A phenylalanine on one of the target's strands lies near the middle of the binding site, with lysines and arginines scattered around it. The target is an Arm DNA-binding domain-containing protein from Mucilaginibacter, possibly just one domain of it, and the binder is a helical miniprotein of 69 residues. All structures and binding outcomes here are computed predictions, and none comes from an assay.

The target's sequence: MIEKSFGYFFFLKQTKNKCDDVRFIYLKITVNGKSNEISTKRKCEPSKWDARSGRVNGSNVATKELNRFLNVFAMQVYQAKRWLMENKKEVSAQALKEVMTGNYGKPRIIS

The starting binder: SDEMDAVNYAIQAAIEDNGFSPEAKAELQKVTSRKEAEEVVKKYGGEKALKQFRGFVKEYLAGADEDDQ

Folding the sequences together gives this model.
Amino acid sequence: MIEKSFGYFFFLKQTKNKCDDVRFIYLKITVNGKSNEISTKRKCEPSKWDARSGRVNGSNVATKELNRFLNVFAMQVYQAKRWLMENKKEVSAQALKEVMTGNYGKPRIIS
Amino acid sequence: SDEMDAVNYAIQAAIEDNGFSPEAKAELQKVTSRKEAEEVVKKYGGEKALKQFRGFVKEYLAGADEDDQ
């Protein structure tokens, strides 16, 4: 049985408009060399972001809550992966994103 | 700053793709420039890892045009 590679990390999404004081936090998921990105819908000032840890610097209540949210968000990736495996579905970055965003298995119009 | 943002992104992406040793990860945590990051990536992952790293840098700098908002 061949085990597929799987990894993820959080980052601040680059924007063309450098006037923004905050940037959205995204999660990059990579499965077997193919990746996809999911917005956490949360924002962070670049000056407070630790890119090496993928977390927000600081110890105030708001920072601790945001980092806790990021921990939970990451756990949802593993929950989505387990769900796909239990239902005998292919595990891919696209499928993980669809499960996490509530779009997996939804009907679509086929032309 | 944009360059170092891209370098930090590419370091994390390379770690996830290449499974670098603890020694390599420790050296990557200490780099302060793109040149240093490339040297460490090449040292531990060879030309293949270096090419991937450069691709990640370009991906990051170009990524704003392909936002999935």

The binder's first helix lies across the target's Phe9, while its fourth helix and tail run past the target's Lys13 to Lys16 loop. Each mutant is made from the current lead, initially the starting design, and compared with it.

What does phenylalanine in place of the binder's Tyr60 do? The tyrosine rests against the target's Gln14 and hydrogen bonds to its Arg23 and the backbone of its Leu12. Predicted binding is essentially unchanged, so tyrosine stays. Phe60 keeps the Gln14 contact without either bond, which suggests that the hydroxyl contributes little.

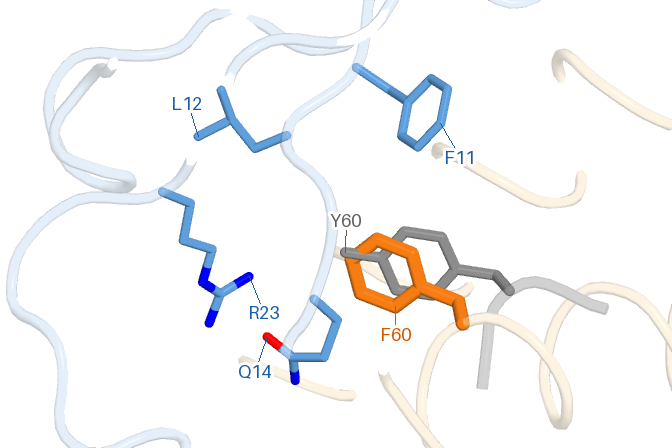
Phenylalanine (orange) in place of Tyr60 (gray), with the target's Phe11, Leu12, Gln14 and Arg23 in blue. Dashes in these pictures mark polar contacts in a single prediction; the text goes by what most predictions agree on, which may be fewer bonds.

What about leucine in place of the same Tyr60, with its contacts to the target's Leu12, Gln14 and Arg23? This mutant is expected to be a far weaker binder and is dropped. It has no reliably modelled position on the target. Since phenylalanine is tolerated, the flat aromatic ring probably supplies something that a smaller, branched side chain cannot.

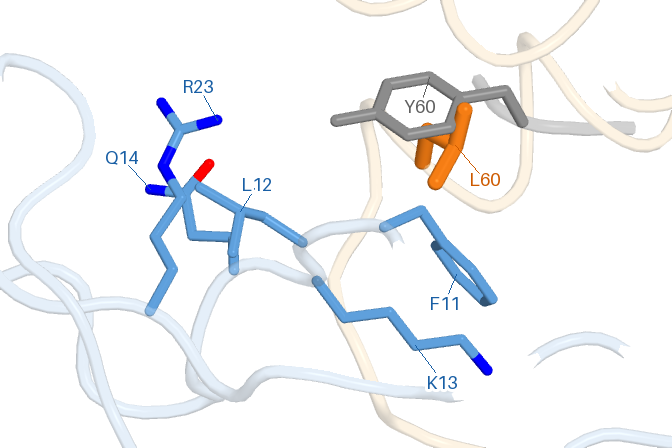
Leucine in place of Tyr60, beside the target's Leu12, Gln14 and Arg23.

How does the binder fare with tyrosine in place of Glu16, asparagine in place of Asp67 and arginine in place of Asp68? The glutamate lies against the target's Gly7 and Phe9, and both aspartates graze its Tyr26. Predicted binding is sharply reduced, and all three are discarded. No dependable pose emerges. Removing acids and adding a base may suit this positively charged site poorly, but no single substitution can be blamed.

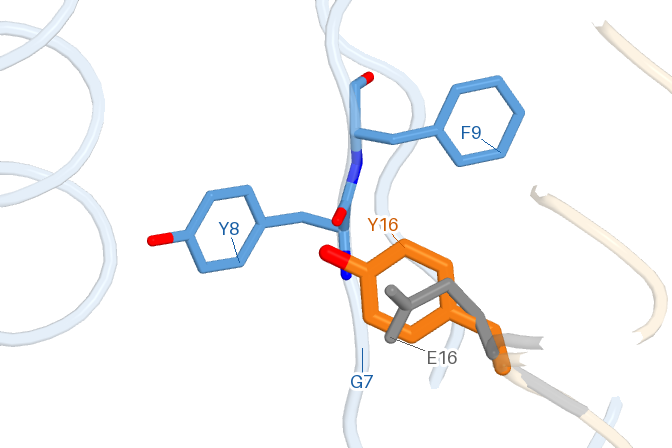
Tyrosine in place of Glu16, laid onto the earlier pose near the target's Gly7 and Phe9.

Suppose the only change is asparagine in place of the binder's Glu16, which touches the target's Gly7 and Phe9? The modelled interaction gets stronger, and this becomes the current lead. Asn16 keeps Gly7 but leaves Phe9, while the binder's Ala64 gains contact with the target's Gln14. A shorter side chain may fit more easily here, though the contacts offer no clear explanation.

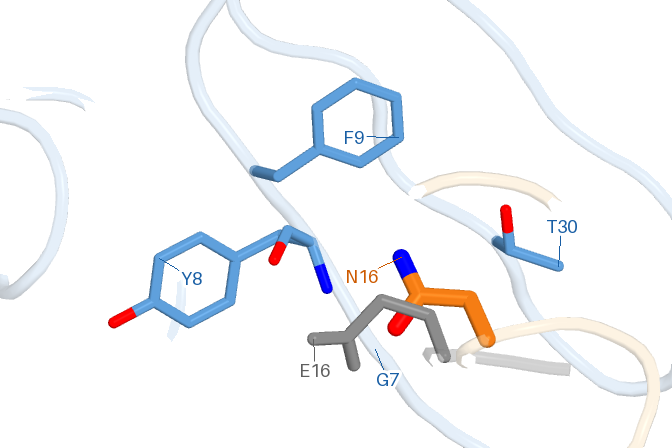
Asparagine in place of Glu16, near the target's Gly7, Phe9 and Thr30.

What follows from tyrosine in place of Asn16, glutamine in place of Asp17 and phenylalanine in place of Asp68? On the target, Asn16 touches Gly7, Asp17 skims Thr30 and Gly33, and Asp68 brushes Lys13, Tyr26 and Lys41. Predicted binding is about the same, and the current lead stands.

The new tyrosine covers the target's Gly7, Phe9 and Thr30, and the glutamine hydrogen bonds to its Gly33 backbone. The phenylalanine finds no lasting partner, and the binder's Ala64 loses the target's Gln14 and Thr15, so gains and losses may cancel. Tyrosine at position 16 is evidently tolerable in some combinations.

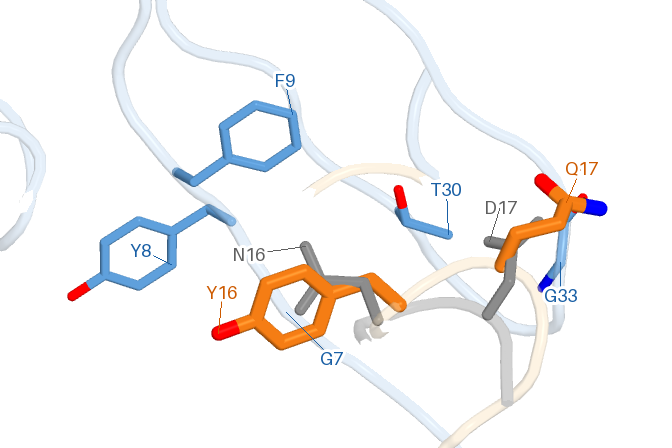
Tyrosine in place of Asn16 and glutamine in place of Asp17, near the target's Gly7, Phe9, Thr30 and Gly33.

Does threonine in place of Gln69 matter? This last residue of the binder only grazes the target's Tyr26 and Lys41. The mutant performs much like the current lead in silico and is not kept. Thr69 makes no persistent contact, as might be expected of a loose chain end.

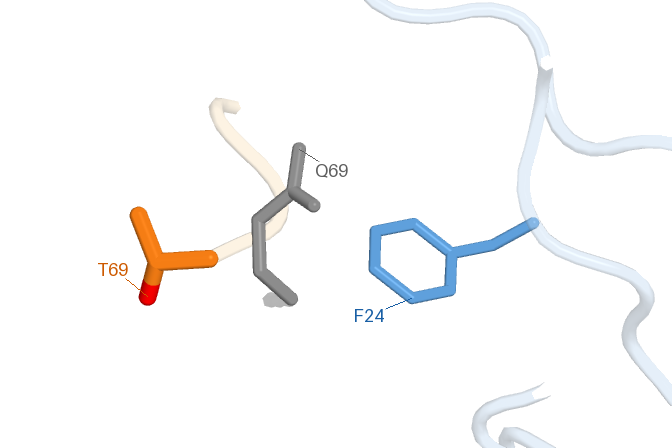
Threonine in place of Gln69, with the target's Phe24.

What happens with phenylalanine in place of Asn8? On the binder's first helix, this asparagine sits against the target's Ala51 and hydrogen bonds to its Arg52. Predicted binding is much stronger, making this mutant the current lead.

Phe8 lies against both Ala51 and Arg52. An aromatic face can cover a methyl group and stack with an arginine, which plausibly outweighs an exposed hydrogen bond that competes with water. The binder's Asp5 also reaches the target's Ala51 and its Asn16 reaches the target's Thr30, although its Asp2 loses a salt bridge to the target's Lys18.

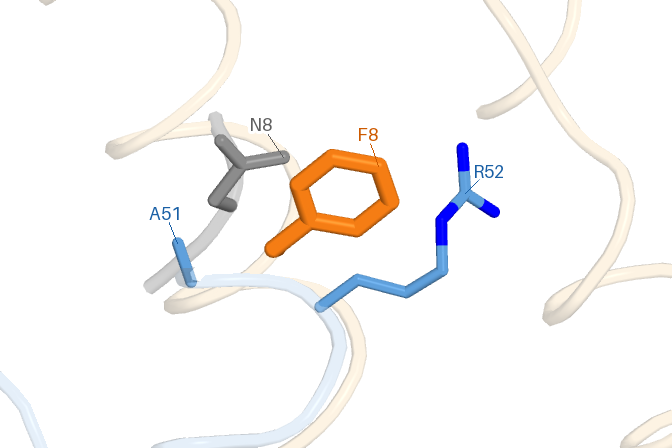
Phenylalanine in place of Asn8, beside the target's Ala51 and Arg52.

What is the effect of serine in place of Gly63, where the binder's tail passes lightly over the target's Gln14, Thr15 and Lys16? The mutant underperforms in silico, so glycine remains. Ser63 holds no steady contact, the binder's Ala64 loses its backbone hydrogen bonds to the target's Gln14 and Lys16, and its Tyr60 leaves Gln14. Glycine's flexibility probably lets the tail line up with this loop.

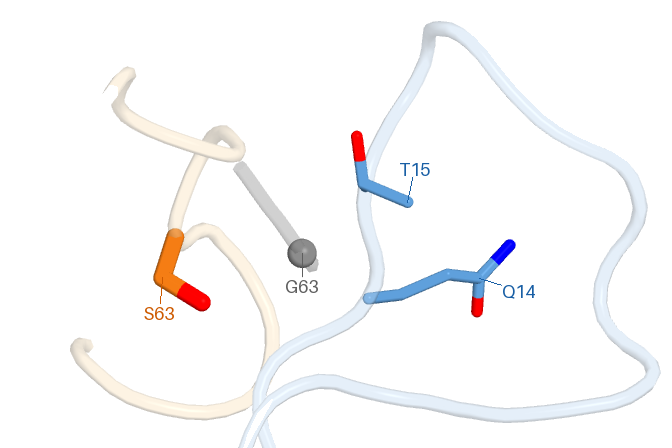
Serine in place of Gly63, near the target's Gln14 and Thr15.

And serine in place of Gln29, on the binder's second helix, whose backbone hydrogen bonds to the target's Arg52? Predicted binding is effectively unchanged, and glutamine is retained. Ser29 makes the same bond, understandably, since it does not involve the binder's side chain.

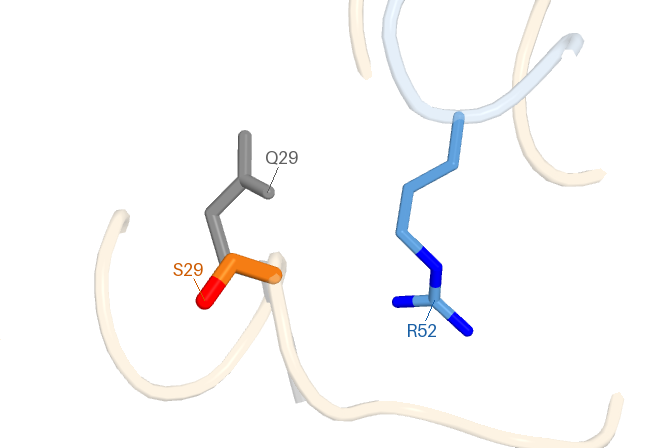
Serine in place of Gln29, beside the target's Arg52.

What if serine in place of Gln29 comes with threonine in place of Asp17 and glutamate in place of Ala64? Gln29 bonds to the target's Arg52, Asp17 skims its Thr30 and Gly33, and Ala64 pairs backbone to backbone with its Gln14 and Lys16. The modelled interaction holds about level, and none is adopted.

Positions 17 and 29 behave as before. Glu64 forms a salt bridge with the target's Lys13 and keeps the bond to Gln14, but not to Lys16. The binder's Asp67 and Asp68 also let go of the target's Phe24 and Tyr26, perhaps offsetting the new charge pair.

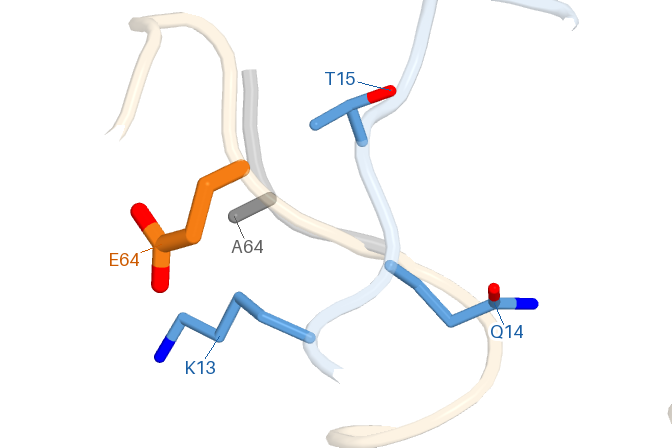
Glutamate in place of Ala64, near the target's Lys13, Gln14 and Thr15.

How about serine in place of Ala13, tyrosine in place of Leu61 and glutamate in place of Ala64? Ala13 rests on the target's Phe9, Leu61 has no regular partner, and Ala64 makes backbone bonds to the target's Gln14 and Lys16. This mutant is expected to be a stronger binder, and all three substitutions enter the current lead.

The binder shifts on the target. Ser13 hydrogen bonds to the target's Lys28, Tyr61 just reaches its Gln14, and Glu64 leans on its Lys16. The binder's Tyr9 gains a hydrogen bond to the target's Glu37, and its Asp65 takes over the backbone pairing with Gln14, while some other bonds are lost. The benefit may come from this rearrangement, and cannot be assigned to one substitution.

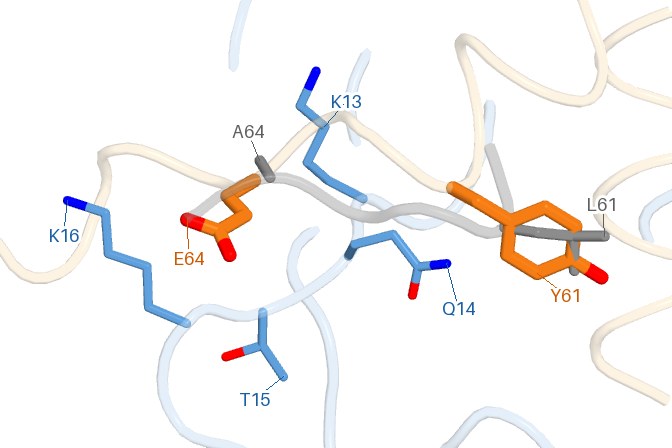
Glutamate in place of Ala64 and tyrosine in place of Leu61, along the target's Lys13 to Lys16 loop.

What comes of aspartate in place of the binder's Asn16, now lying against the target's Gly7 and Thr30? Predicted binding is about the same, and asparagine stays. Asp16 makes the same contacts, so glutamate's earlier disadvantage more likely reflects its length than its charge.

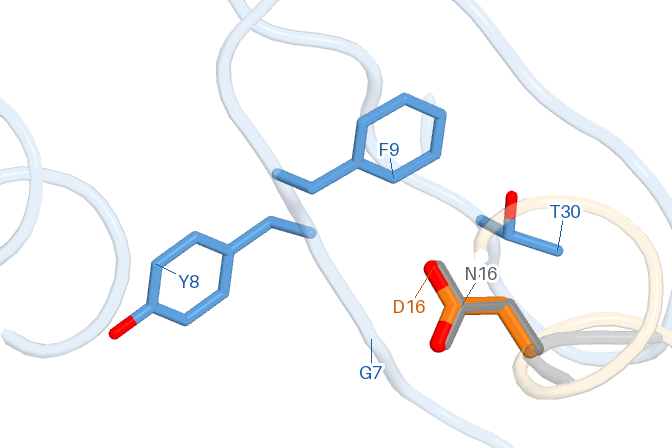
Aspartate in place of Asn16, near the target's Gly7 and Thr30.

Does asparagine in place of Gln29 make a difference? The glutamine now lies along the target's Arg52, hydrogen bonding through both backbone and side chain. The modelled interaction is little changed, and the current lead stands. Asn29 keeps the packing and its own backbone bond, so the lost side-chain bond appears dispensable.

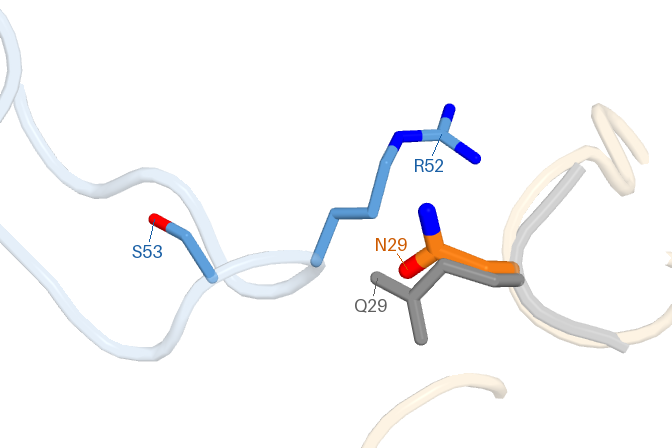
Asparagine in place of Gln29, beside the target's Arg52 and Ser53.

What does arginine in place of Glu59 do? From the binder's fourth helix, the glutamate forms a salt bridge with the target's Lys28 while sitting near its similarly charged Glu37. Predicted binding is weaker, and the mutant is set aside. Arg59 pairs with Glu37 but brings positive charge close to Lys28, and the binder's Glu64 and Asp65 lose contacts with the target's Lys13 to Lys16 loop. Lys28 seems the more valuable partner.

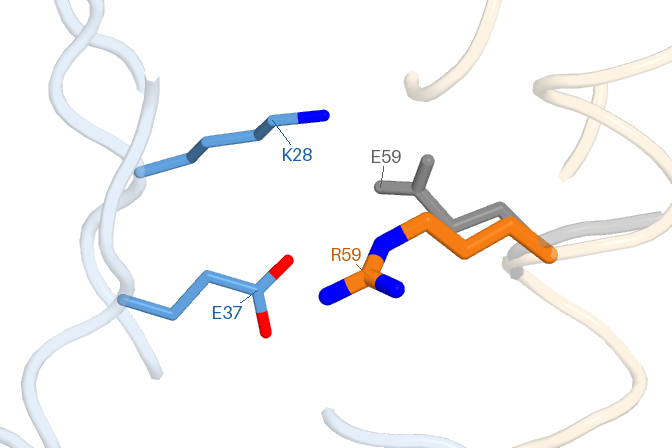
Arginine in place of Glu59, with the target's Lys28 and Glu37.

How does threonine in place of Asp67 fare? This tail residue now rests on the target's Phe24, hydrogen bonds to its Tyr26 and Ser39, and forms a salt bridge with its Lys41. Predicted binding is reduced, so aspartate is kept. Thr67 merely grazes Phe24. The binder's Asp65 picks up Phe24 and a bond to Tyr26, but apparently cannot make up for the missing carboxylate.

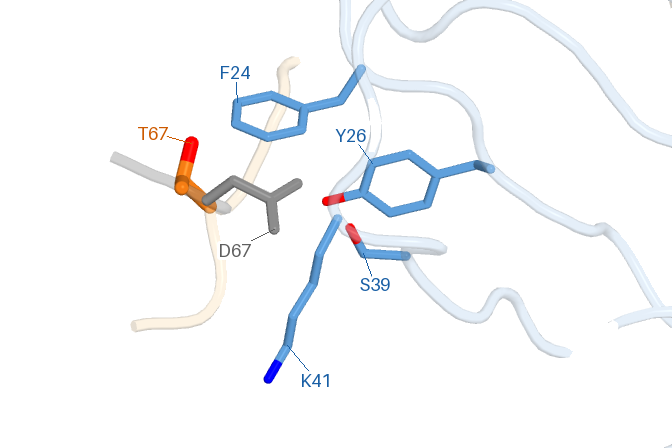
Threonine in place of Asp67, near the target's Phe24, Tyr26, Ser39 and Lys41.

What results from isoleucine in place of the binder's Tyr9? Its ring nestles against the target's Phe9, Phe11 and Lys28, and its hydroxyl bonds to the target's Lys28 and Glu37. The modelled interaction gets far weaker, and the mutant is rejected. No trustworthy pose is found. Isoleucine is hydrophobic but lacks both ring and hydroxyl, and either loss could be responsible.

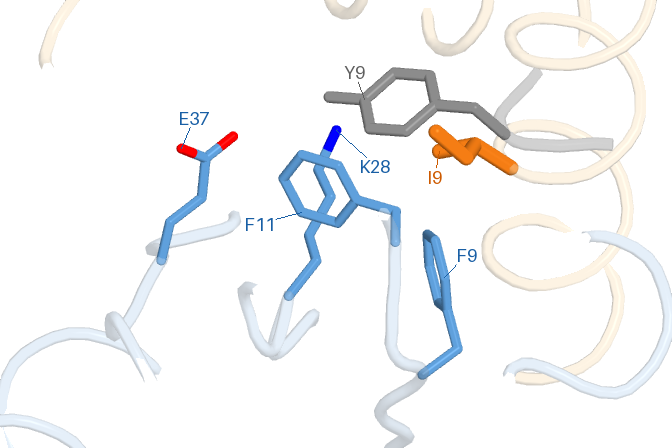
Isoleucine in place of Tyr9, among the target's Phe9, Phe11, Lys28 and Glu37.

What about leucine in place of the binder's Glu59, which pairs with the target's Lys28 close to its Glu37? The mutant underperforms by a wide margin in silico and is not kept. The pose moves, leaving Leu59 only skimming the target's Lys28, Thr30 and Gly33, and the binder's Asp65 loses the target's Lys13 and Gln14. As with arginine, losing the Lys28 salt bridge probably costs more than relieving the repulsion gains.

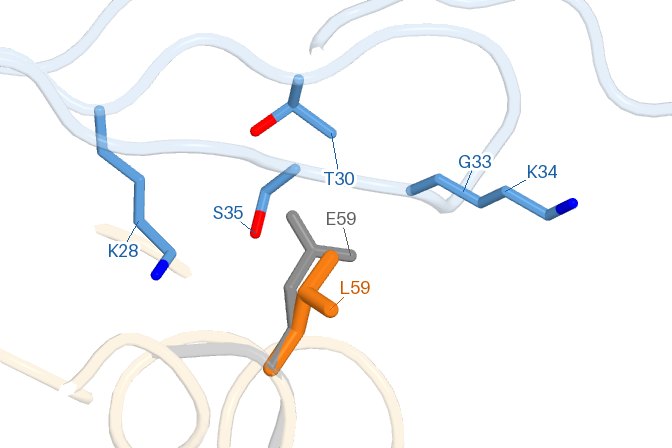
Leucine in place of Glu59, with the old binder laid onto the new pose near the target's Lys28, Thr30 and Gly33.

The best design overall carries Phe8, Ser13, Asn16, Tyr61 and Glu64. It has a confidently modelled interface and is expected to be a far stronger binder than the starting design.

Its sequence: SDEMDAVFYAIQSAINDNGFSPEAKAELQKVTSRKEAEEVVKKYGGEKALKQFRGFVKEYYAGEDEDDQ

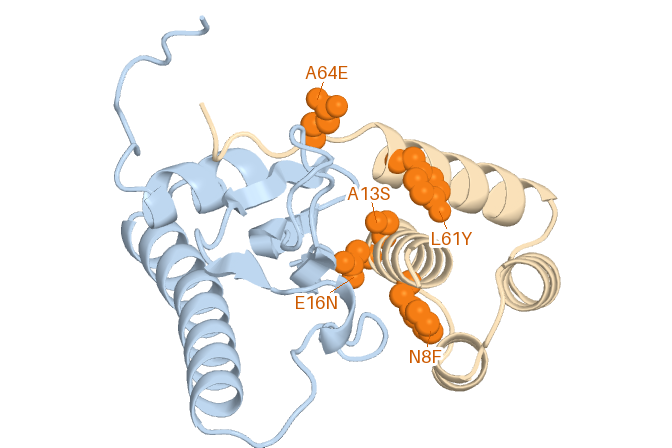
The final complex, with the target pale blue, the binder pale orange and side chains that differ from the start as orange spheres.

The predictions favor aromatic side chains at three binder positions: phenylalanine at 8 against the target's Ala51 and Arg52, tyrosine at 9 among its Phe9, Phe11 and Lys28, and tyrosine or phenylalanine at 60 beside its Gln14. They also favor glutamate at 59 for the target's Lys28, aspartate at 67 for its Tyr26, Ser39 and Lys41, glycine at 63, and a short polar residue at 16. Ser13, Tyr61 and Glu64 are supported only as a group, while positions 29 and 69 tolerate the substitutions tried. The changes to avoid, as modelled, are trading the rings at 9 or 60 for branched aliphatic side chains, removing the acids at 59 or 67, and adding a side chain at 63.